# Editing an antibody Fv against a plant cytochrome b5 domain

A tyrosine sits in a loop of the target, next to a proline and near a phenylalanine and a methionine, forming a largely nonpolar patch beside a helix rich in charged residues. The target is a cytochrome b5 heme-binding domain-containing protein from flowering plants (Mesangiospermae), and the binder is an antibody Fv. All structures and binding effects described here are computed rather than measured.

Target sequence: MCDRSSPLRNTMELTAQQLSQYNGTDPSKPIYVAVKGRVYDVTSGKSFYGPGGPYAMFAGKDASRALAKMSKNDEDISPSLDGLSDKEIGVLNDWENKFQAKYPVVARLLN

Starting Fv: VH: QVQLVQSGAEVKKPGSSVKVSCKASGGTSTNHFIHWVRQAPGQGLEWIGRIYLDKGATNYNQKFKGRATITADKSTSTAYMELSSLRSEDTAVYYCARQELLSPYDSVYWGQGTLVTVSS VL: QIQLTQSPSSLSASVGDRVTITCSASSSNLDIYWYQQKPGKAPKAWIYYTSNLASGVPSRFSGSGSGTDYTLTISSLQPEDFATYYCQQLLSEEPTFGGGTKVEIK

This is the structural model for those sequences.
Amino acid sequence: MCDRSSPLRNTMELTAQQLSQYNGTDPSKPIYVAVKGRVYDVTSGKSFYGPGGPYAMFAGKDASRALAKMSKNDEDISPSLDGLSDKEIGVLNDWENKFQAKYPVVARLLN
Amino acid sequence: QVQLVQSGAEVKKPGSSVKVSCKASGGTSTNHFIHWVRQAPGQGLEWIGRIYLDKGATNYNQKFKGRATITADKSTSTAYMELSSLRSEDTAVYYCARQELLSPYDSVYWGQGTLVTVSS
Amino acid sequence: QIQLTQSPSSLSASVGDRVTITCSASSSNLDIYWYQQKPGKAPKAWIYYTSNLASGVPSRFSGSGSGTDYTLTISSLQPEDFATYYCQQLLSEEPTFGGGTKVEIK
């Protein structure tokens, strides 16, 4: 059956489990990272997000909290912004600006 | 505060190799790139390549493919750049530069430079 | 590979002048860095992420830009600002530099 349902701007949505399929371990798939509810295609940055890269732990995941805290700890790899200081929120916003400048948005992350 | 100290100036013959070192002091993190950049006399900056210190992954400017080798020793916080098959046009000041990661600001610190002179 | 074209390649200006240096990119939406380099010295980080001044950089310096066009501006040139300024991008796997702009004080 032909797939007539293409993603449109702001209508494609992924669950966290669906997002996890795009973690760089399958070279035939793109690499995705979620930041502040948006899913970015970071495949052009695979030297950072691909296997062995400095941000490989974020591939297929929501990195919002980790980016805000400048952390690579597994416990910080989550969408939660609870308890973040104003400074940490500012860092996350600066990261969001970098993602928006560098990578296409391909979906929104579902709660 | 991080400081990068490079090895001393070298004079080399064409066809030989040179290996320049870059030692970090003041920092203990391995979550950074070390870049190598050169500047020929009177010229601009030219990127040679980089290494991610934590995992050892490298990327090179295609111009230097097969001639440049970047390595690192995490236990001594030292990165190395070796350039083989030297020619007179390789005469330049060679800089290392440390790019901090997990920062949207991409803070960069430079070594003092190492003059490599290639002459007959 | 992303090409960065700086202009002018050199300029001569008087103390107190407003100086503007441009960096034009072959691709849009970049993180542009600026470095100051004095003769015989390593480059110093000067402006990062287009508009953020590095620590210790005087407030007479500013950076701006978007898309393909970026600028470094000195609002009132001082004698210690004599240097060559380079723009750089880090978007791709292969960072590139502009050709530099040499600022001479007349």

Binder residues are marked HC (heavy chain) or LC (light chain), and unmarked residues belong to the target. Numbering is sequential along each chain and follows no antibody scheme. Each variant is built on and compared with the parent sequence, meaning the best design so far.

## HC L102W / LC E93T

Q: HC L102, in CDR-H3, nestles among Y55, F58, M70, S71 and K72, and its backbone hydrogen-bonds to Y55. LC E93, in CDR-L3, hydrogen-bonds to S47. With HC L102W / LC E93T, would you predict a stronger or weaker binder?

A: Much weaker, so the parent stays. The model cannot place this variant reliably, leaving its contacts unknown. Tryptophan may crowd the leucine's site and threonine may fall short of S47, but the effects cannot be separated.

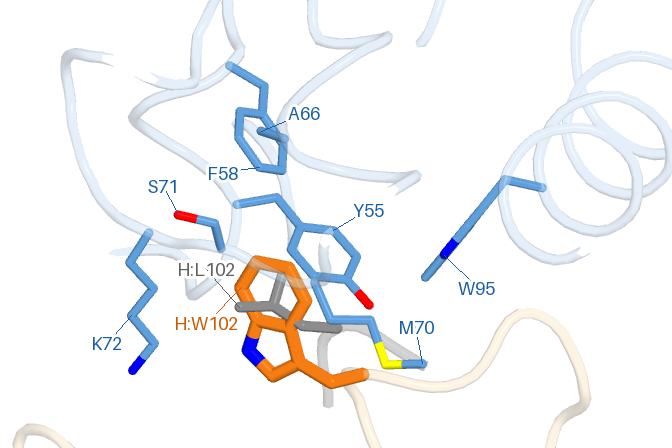
HC L102W, with the old side chain gray, the new one orange, and target residues including Y55, F58 and M70 blue. Here and below, any dashes link polar atoms that lie close in one sampled model; the text goes by what most predictions agree on, which may be fewer bonds.

## HC P104W

Q: HC P104, in CDR-H3, rests against V91, D94 and W95 on a target helix. Is HC P104W predicted to be a poorer binder than the parent sequence?

A: Yes, a poorer binder. Tryptophan touches D94 and K98 but leaves V91 and W95, and HC Y105 stops leaning on D94. The large ring probably cannot fit where proline does.

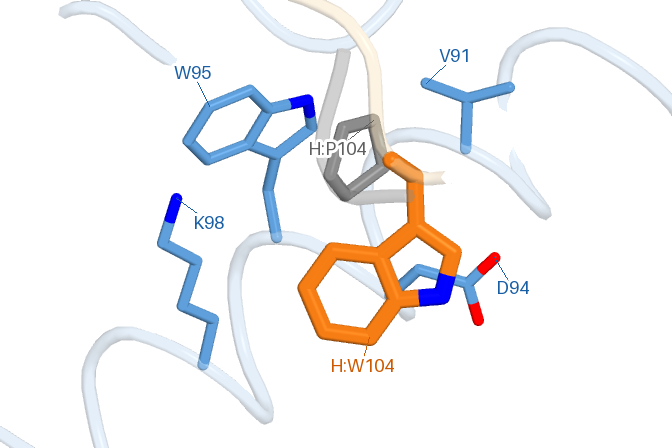
HC P104W beside target V91, D94, W95 and K98.

## HC P104G

Q: HC P104G removes the ring that meets V91, D94 and W95. Would predicted binding suffer?

A: Yes, severely. Glycine only grazes M70, and new contacts from HC Y52 to K72 and HC L102 to W95 do not compensate. The edit likely costs both nonpolar surface and the backbone restraint that shapes the loop.

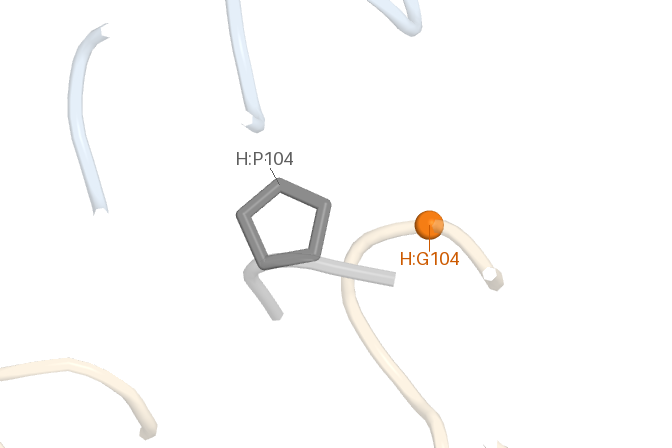
HC P104G, with the old binder overlaid on the new pose and no target residue close enough to draw.

## LC N29D/L91F

Q: LC N29, in CDR-L1, touches A101, and LC L91, in CDR-L3, touches K102. Would you expect LC N29D/L91F to give a stronger or weaker binder?

A: Neither; the prediction is comparable, and the parent stays. Aspartate makes no lasting contact, while phenylalanine meets S44 as well as K102. Both edits may matter little, or they may cancel.

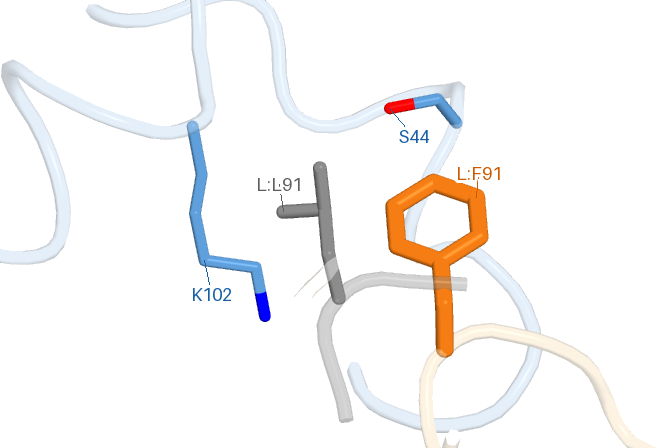
LC L91F with target S44 and K102.

## HC L102I

Q: HC L102I rearranges the side chain lying among Y55, F58, M70, S71 and K72. Is this variant modelled as a poorer binder than the parent sequence?

A: Yes, a poorer one. Isoleucine keeps most of those neighbours but loses K72 and the backbone hydrogen bond to Y55. Size and hydrophobicity hardly change, so branching next to the backbone probably spoils the fit.

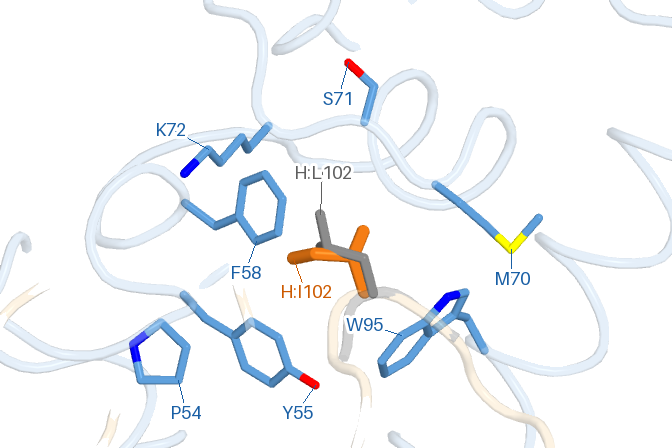
HC L102I amid target Y55, F58, M70, S71 and K72.

## HC L102F/P104W

Q: HC L102 occupies the Y55 patch, and HC P104 meets V91, D94 and W95. If HC L102F/P104W were made, would computed binding suffer?

A: Yes, greatly. Phenylalanine reaches W95 but gives up S71 and the backbone bond to Y55, while tryptophan again touches D94 and K98. The drop exceeds that of HC P104W alone, suggesting that phenylalanine adds a cost here.

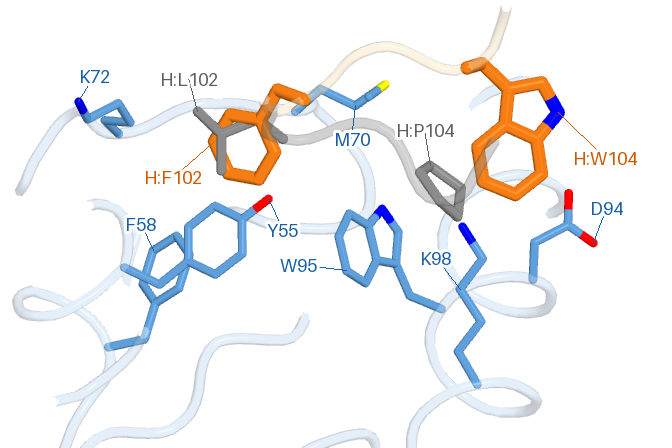
HC L102F/P104W with target Y55, F58, M70, D94, W95 and K98.

## LC L91K

Q: LC L91K puts a positive charge where leucine touches K102. Would you predict a stronger or weaker binder?

A: Neither; it is comparable to before and is not kept. The lysine leaves K102 and only brushes S44. Its flexibility may let it avoid the like charge, and the leucine's contact seems to contribute little.

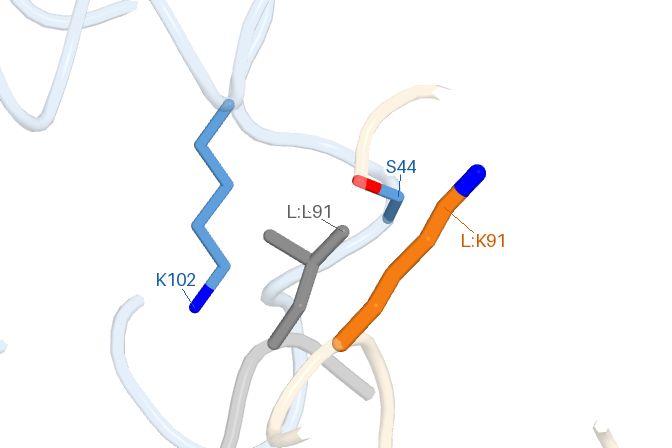
LC L91K near target S44 and K102.

## HC A57D

Q: HC A57, in CDR-H2, lies just within reach of G52. Is HC A57D expected to bind more poorly than the parent sequence?

A: No, about equally, and the parent stays. Aspartate remains at the fringe, where its charge is probably solvated. LC L91 gains contact with F48 and HC R50 loses its hydrogen bond to S47, among other shifts with no clear net effect.

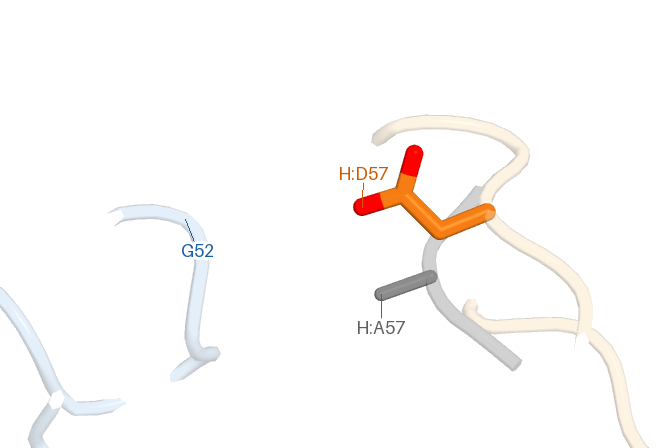
HC A57D next to target G52.

## HC L101Y

Q: HC L101, in CDR-H3, lies against P54 and Y55. If HC L101Y were made, would modelled binding suffer?

A: Yes, it would. Tyrosine keeps the same partners, and HC N31 gains a hydrogen bond to K72. LC D31 stops resting against K98, but that also happens in neutral variants, so the contacts do not explain the loss.

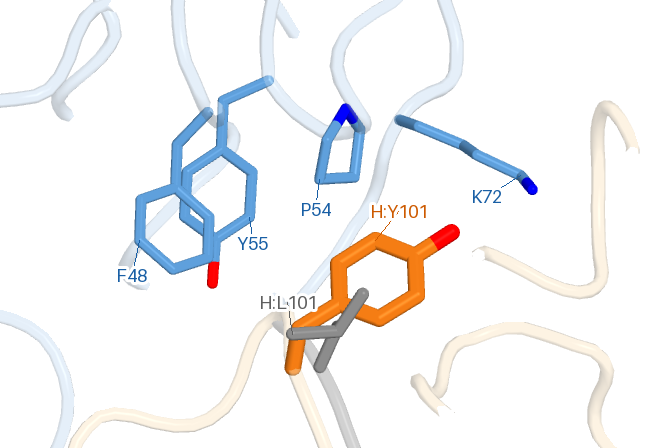
HC L101Y with target F48, P54, Y55 and K72.

## HC K55N / LC L91H

Q: HC K55, in CDR-H2, scarcely reaches G52, and LC L91 touches K102. Would you predict HC K55N / LC L91H to be a stronger or weaker binder?

A: Stronger, and both edits enter the parent sequence. Asparagine hydrogen-bonds to the backbone of G52. Histidine bonds to the backbone of S44 and, through its own backbone, to S47. LC Y49 also gains a bond to K98, while HC R50 loses its bond to S47. Compact polar side chains plausibly suit the exposed backbone of these loops, though neither edit can be credited alone.

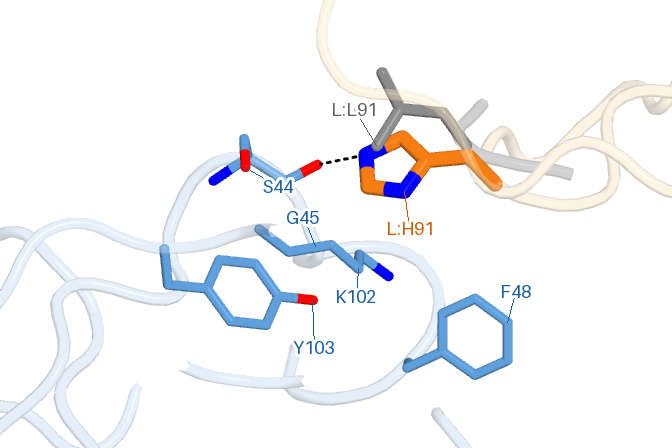
LC L91H, with the old binder overlaid on the new pose, near target S44, G45, F48, K102 and Y103.

## HC S103T

Q: HC S103, in CDR-H3, makes only glancing contact with M70 and W95. Is HC S103T predicted to be a poorer binder than the new parent sequence?

A: No, a better binder, and the edit is carried forward. Threonine touches those residues just as lightly, while LC D31 gains a salt bridge to K98 relative to the parent. The branched side chain may steady the loop, but its own contacts offer no explanation.

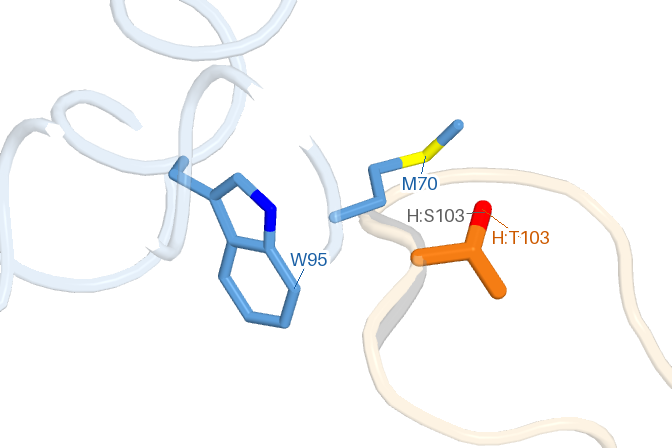
HC S103T beside target M70 and W95.

## HC R50T/Y105K

Q: HC R50, in CDR-H2, now only skims S47. HC Y105, in CDR-H3, lies against V91 and D94 and hydrogen-bonds to D94. With HC R50T/Y105K, would predicted binding suffer?

A: Yes, by a wide margin. Threonine has no stable contact, and lysine hardly engages D94 despite their opposite charges. A flexible amine seems a poor substitute for the tyrosine's ring and hydroxyl, although losing the arginine may contribute.

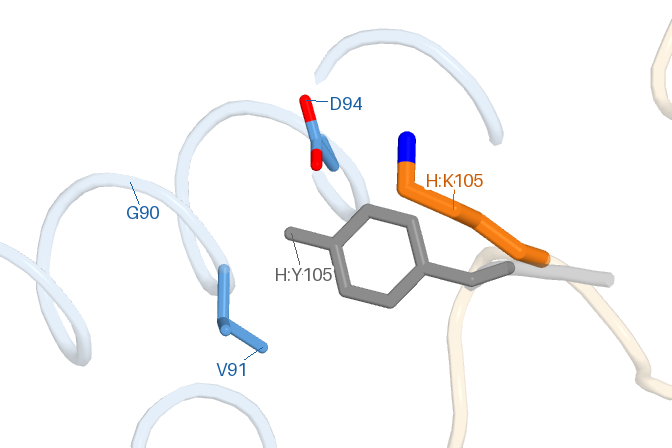
HC Y105K with target G90, V91 and D94.

## HC R50A/L102Y

Q: HC R50A/L102Y shortens the arginine near S47 and replaces the leucine among Y55, F58, M70, S71 and K72. Would you expect a stronger or weaker binder?

A: Weaker, in the model. Tyrosine keeps the backbone bond to Y55 and adds a bond to the backbone of P54, but loses F58, M70 and S71. The HC N55 bond to G52 and the LC D31 bridge to K98 also go. New polar contacts apparently fail to repay the lost nonpolar fit, though the alanine's share is unknown.

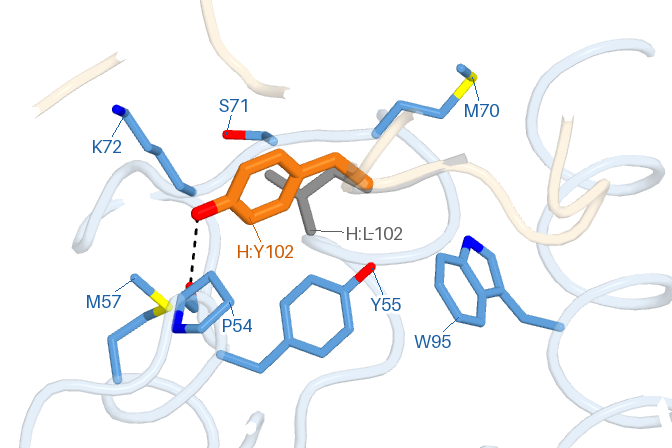
HC L102Y among target P54, Y55, M70, S71 and K72.

## HC D106G

Q: HC D106, in CDR-H3, has no consistent contact with the target. Is HC D106G computed to be a poorer binder than the parent sequence?

A: No, a better one, and it becomes the parent. Glycine makes no steady contact either, but HC Y105 now reaches M70, and HC N31 hydrogen-bonds to K72. The benefit is presumably indirect: removing a charge or freeing the backbone may let neighbouring residues settle.

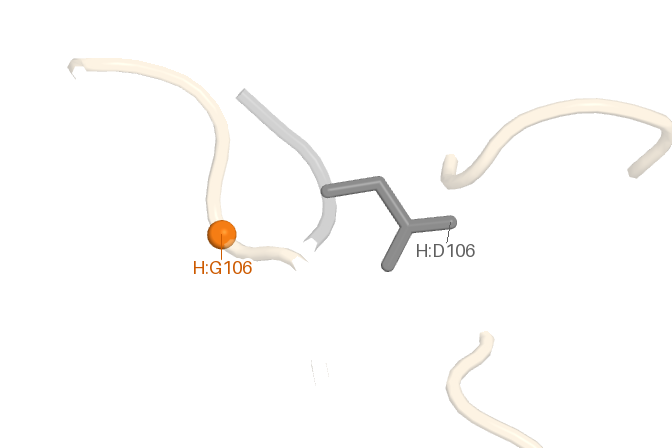
HC D106G, with no target residue near enough to be shown.

## HC Y52W

Q: HC Y52, in CDR-H2, leans on P54. If HC Y52W were made, would predicted binding suffer?

A: No, it would hold steady, and the parent stays. Tryptophan covers G53 as well as P54, but HC N31 and LC Y49 lose hydrogen bonds to K72 and K98 respectively, and HC Y105 leaves M70. These losses may offset the broader ring's gain.

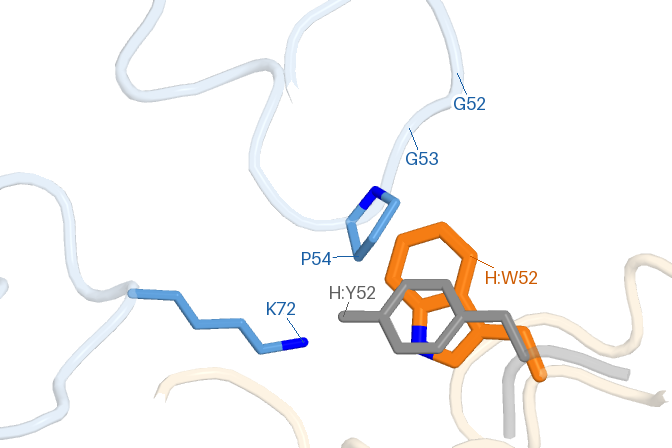
HC Y52W with target G52, G53, P54 and K72.

## HC Y52W/P104A

Q: HC Y52 still touches P54, and HC P104 meets V91, D94 and W95. Would you predict a stronger or weaker binder from HC Y52W/P104A?

A: Far weaker. Tryptophan again covers G53 and P54. Alanine loses V91, though its backbone bonds to K98. HC L102 loses its hold on Y55, whose hydrogen bond passes to the backbone of HC L101. Since HC Y52W alone is neutral, alanine is the likely cause, perhaps because the loop slips without proline.

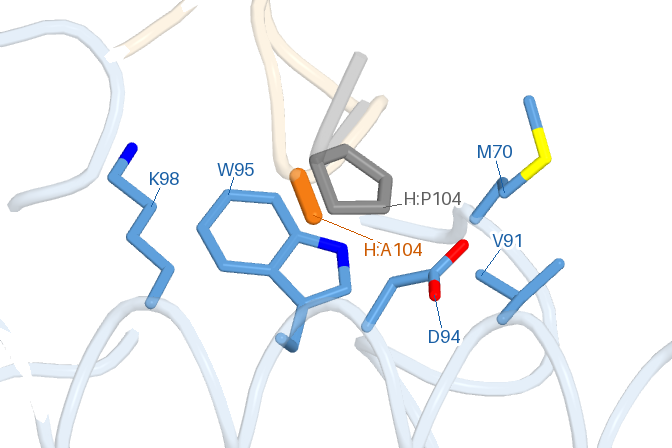
HC P104A beside target M70, V91, D94, W95 and K98.

## LC H91F

Q: LC H91 hydrogen-bonds to K102 and the backbone of S44, while its own backbone bonds to S47. Is LC H91F modelled as a poorer binder than the parent sequence?

A: No, an equivalent one, and histidine stays. Phenylalanine retains the backbone bond to S47 and lies against S44, G45, K102 and Y103. Wider surface contact seems to make up for the missing side-chain hydrogen bonds.

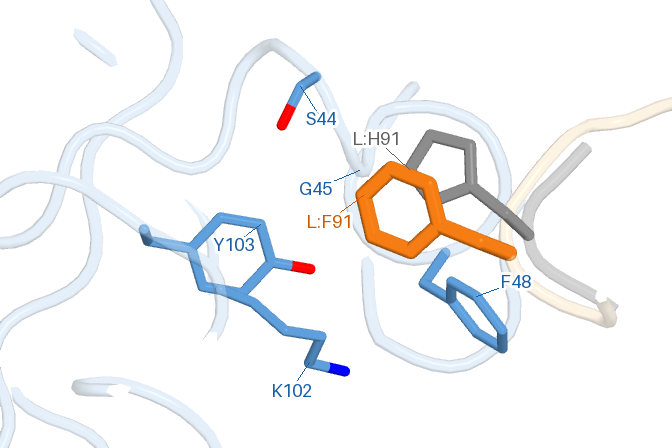
LC H91F with target S44, G45, F48, K102 and Y103.

## HC K55N/S103T/D106G / LC L91H

The best design overall carries these four edits. It is predicted to bind far better than the starting Fv, and its interface is modelled with confidence.

Final Fv: VH: QVQLVQSGAEVKKPGSSVKVSCKASGGTSTNHFIHWVRQAPGQGLEWIGRIYLDNGATNYNQKFKGRATITADKSTSTAYMELSSLRSEDTAVYYCARQELLTPYGSVYWGQGTLVTVSS VL: QIQLTQSPSSLSASVGDRVTITCSASSSNLDIYWYQQKPGKAPKAWIYYTSNLASGVPSRFSGSGSGTDYTLTISSLQPEDFATYYCQQLHSEEPTFGGGTKVEIK

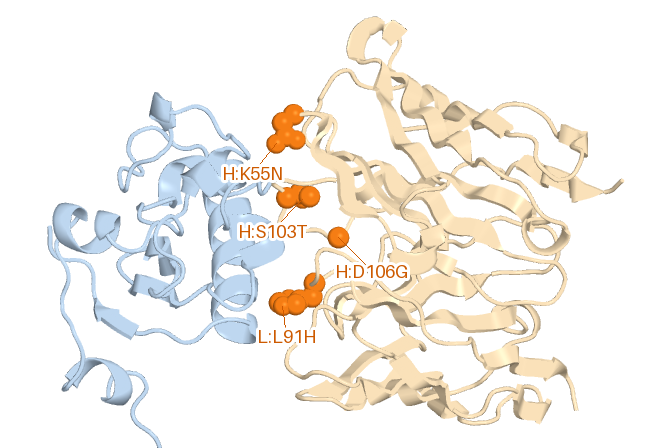
The whole final complex, with the target pale blue, the binder pale orange and side chains that differ from the start as orange spheres.

## What this target wants from a binder

The predictions favor a closely fitted CDR-H3 spanning the Y55 patch and the neighbouring helix. They prefer leucine at HC 101 against P54 and Y55, and leucine at HC 102, where it reaches F58 and M70 while its backbone bonds to Y55. Proline at HC 104 suits V91, D94 and W95. Tyrosine at HC 105 appears to suit D94, though that evidence comes from a paired edit. Around this core, threonine at HC 103 and glycine at HC 106 improve predicted binding with little direct contact, probably through loop shape.

At the rim, the predictions favor asparagine at HC 55 together with histidine at LC 91, where phenylalanine does about as well. Either tyrosine or tryptophan serves at HC 52. The acidic HC D54 and LC D31 pair with K72 and K102 in the final model, although no variant tests them.

The predictions argue against aromatic side chains at HC 101 or HC 102, isoleucine at HC 102, and replacing HC P104 with something either larger or smaller. Several such variants gain a hydrogen bond and still lose predicted affinity, so a new bond is a poor reason to disturb the fit of this loop.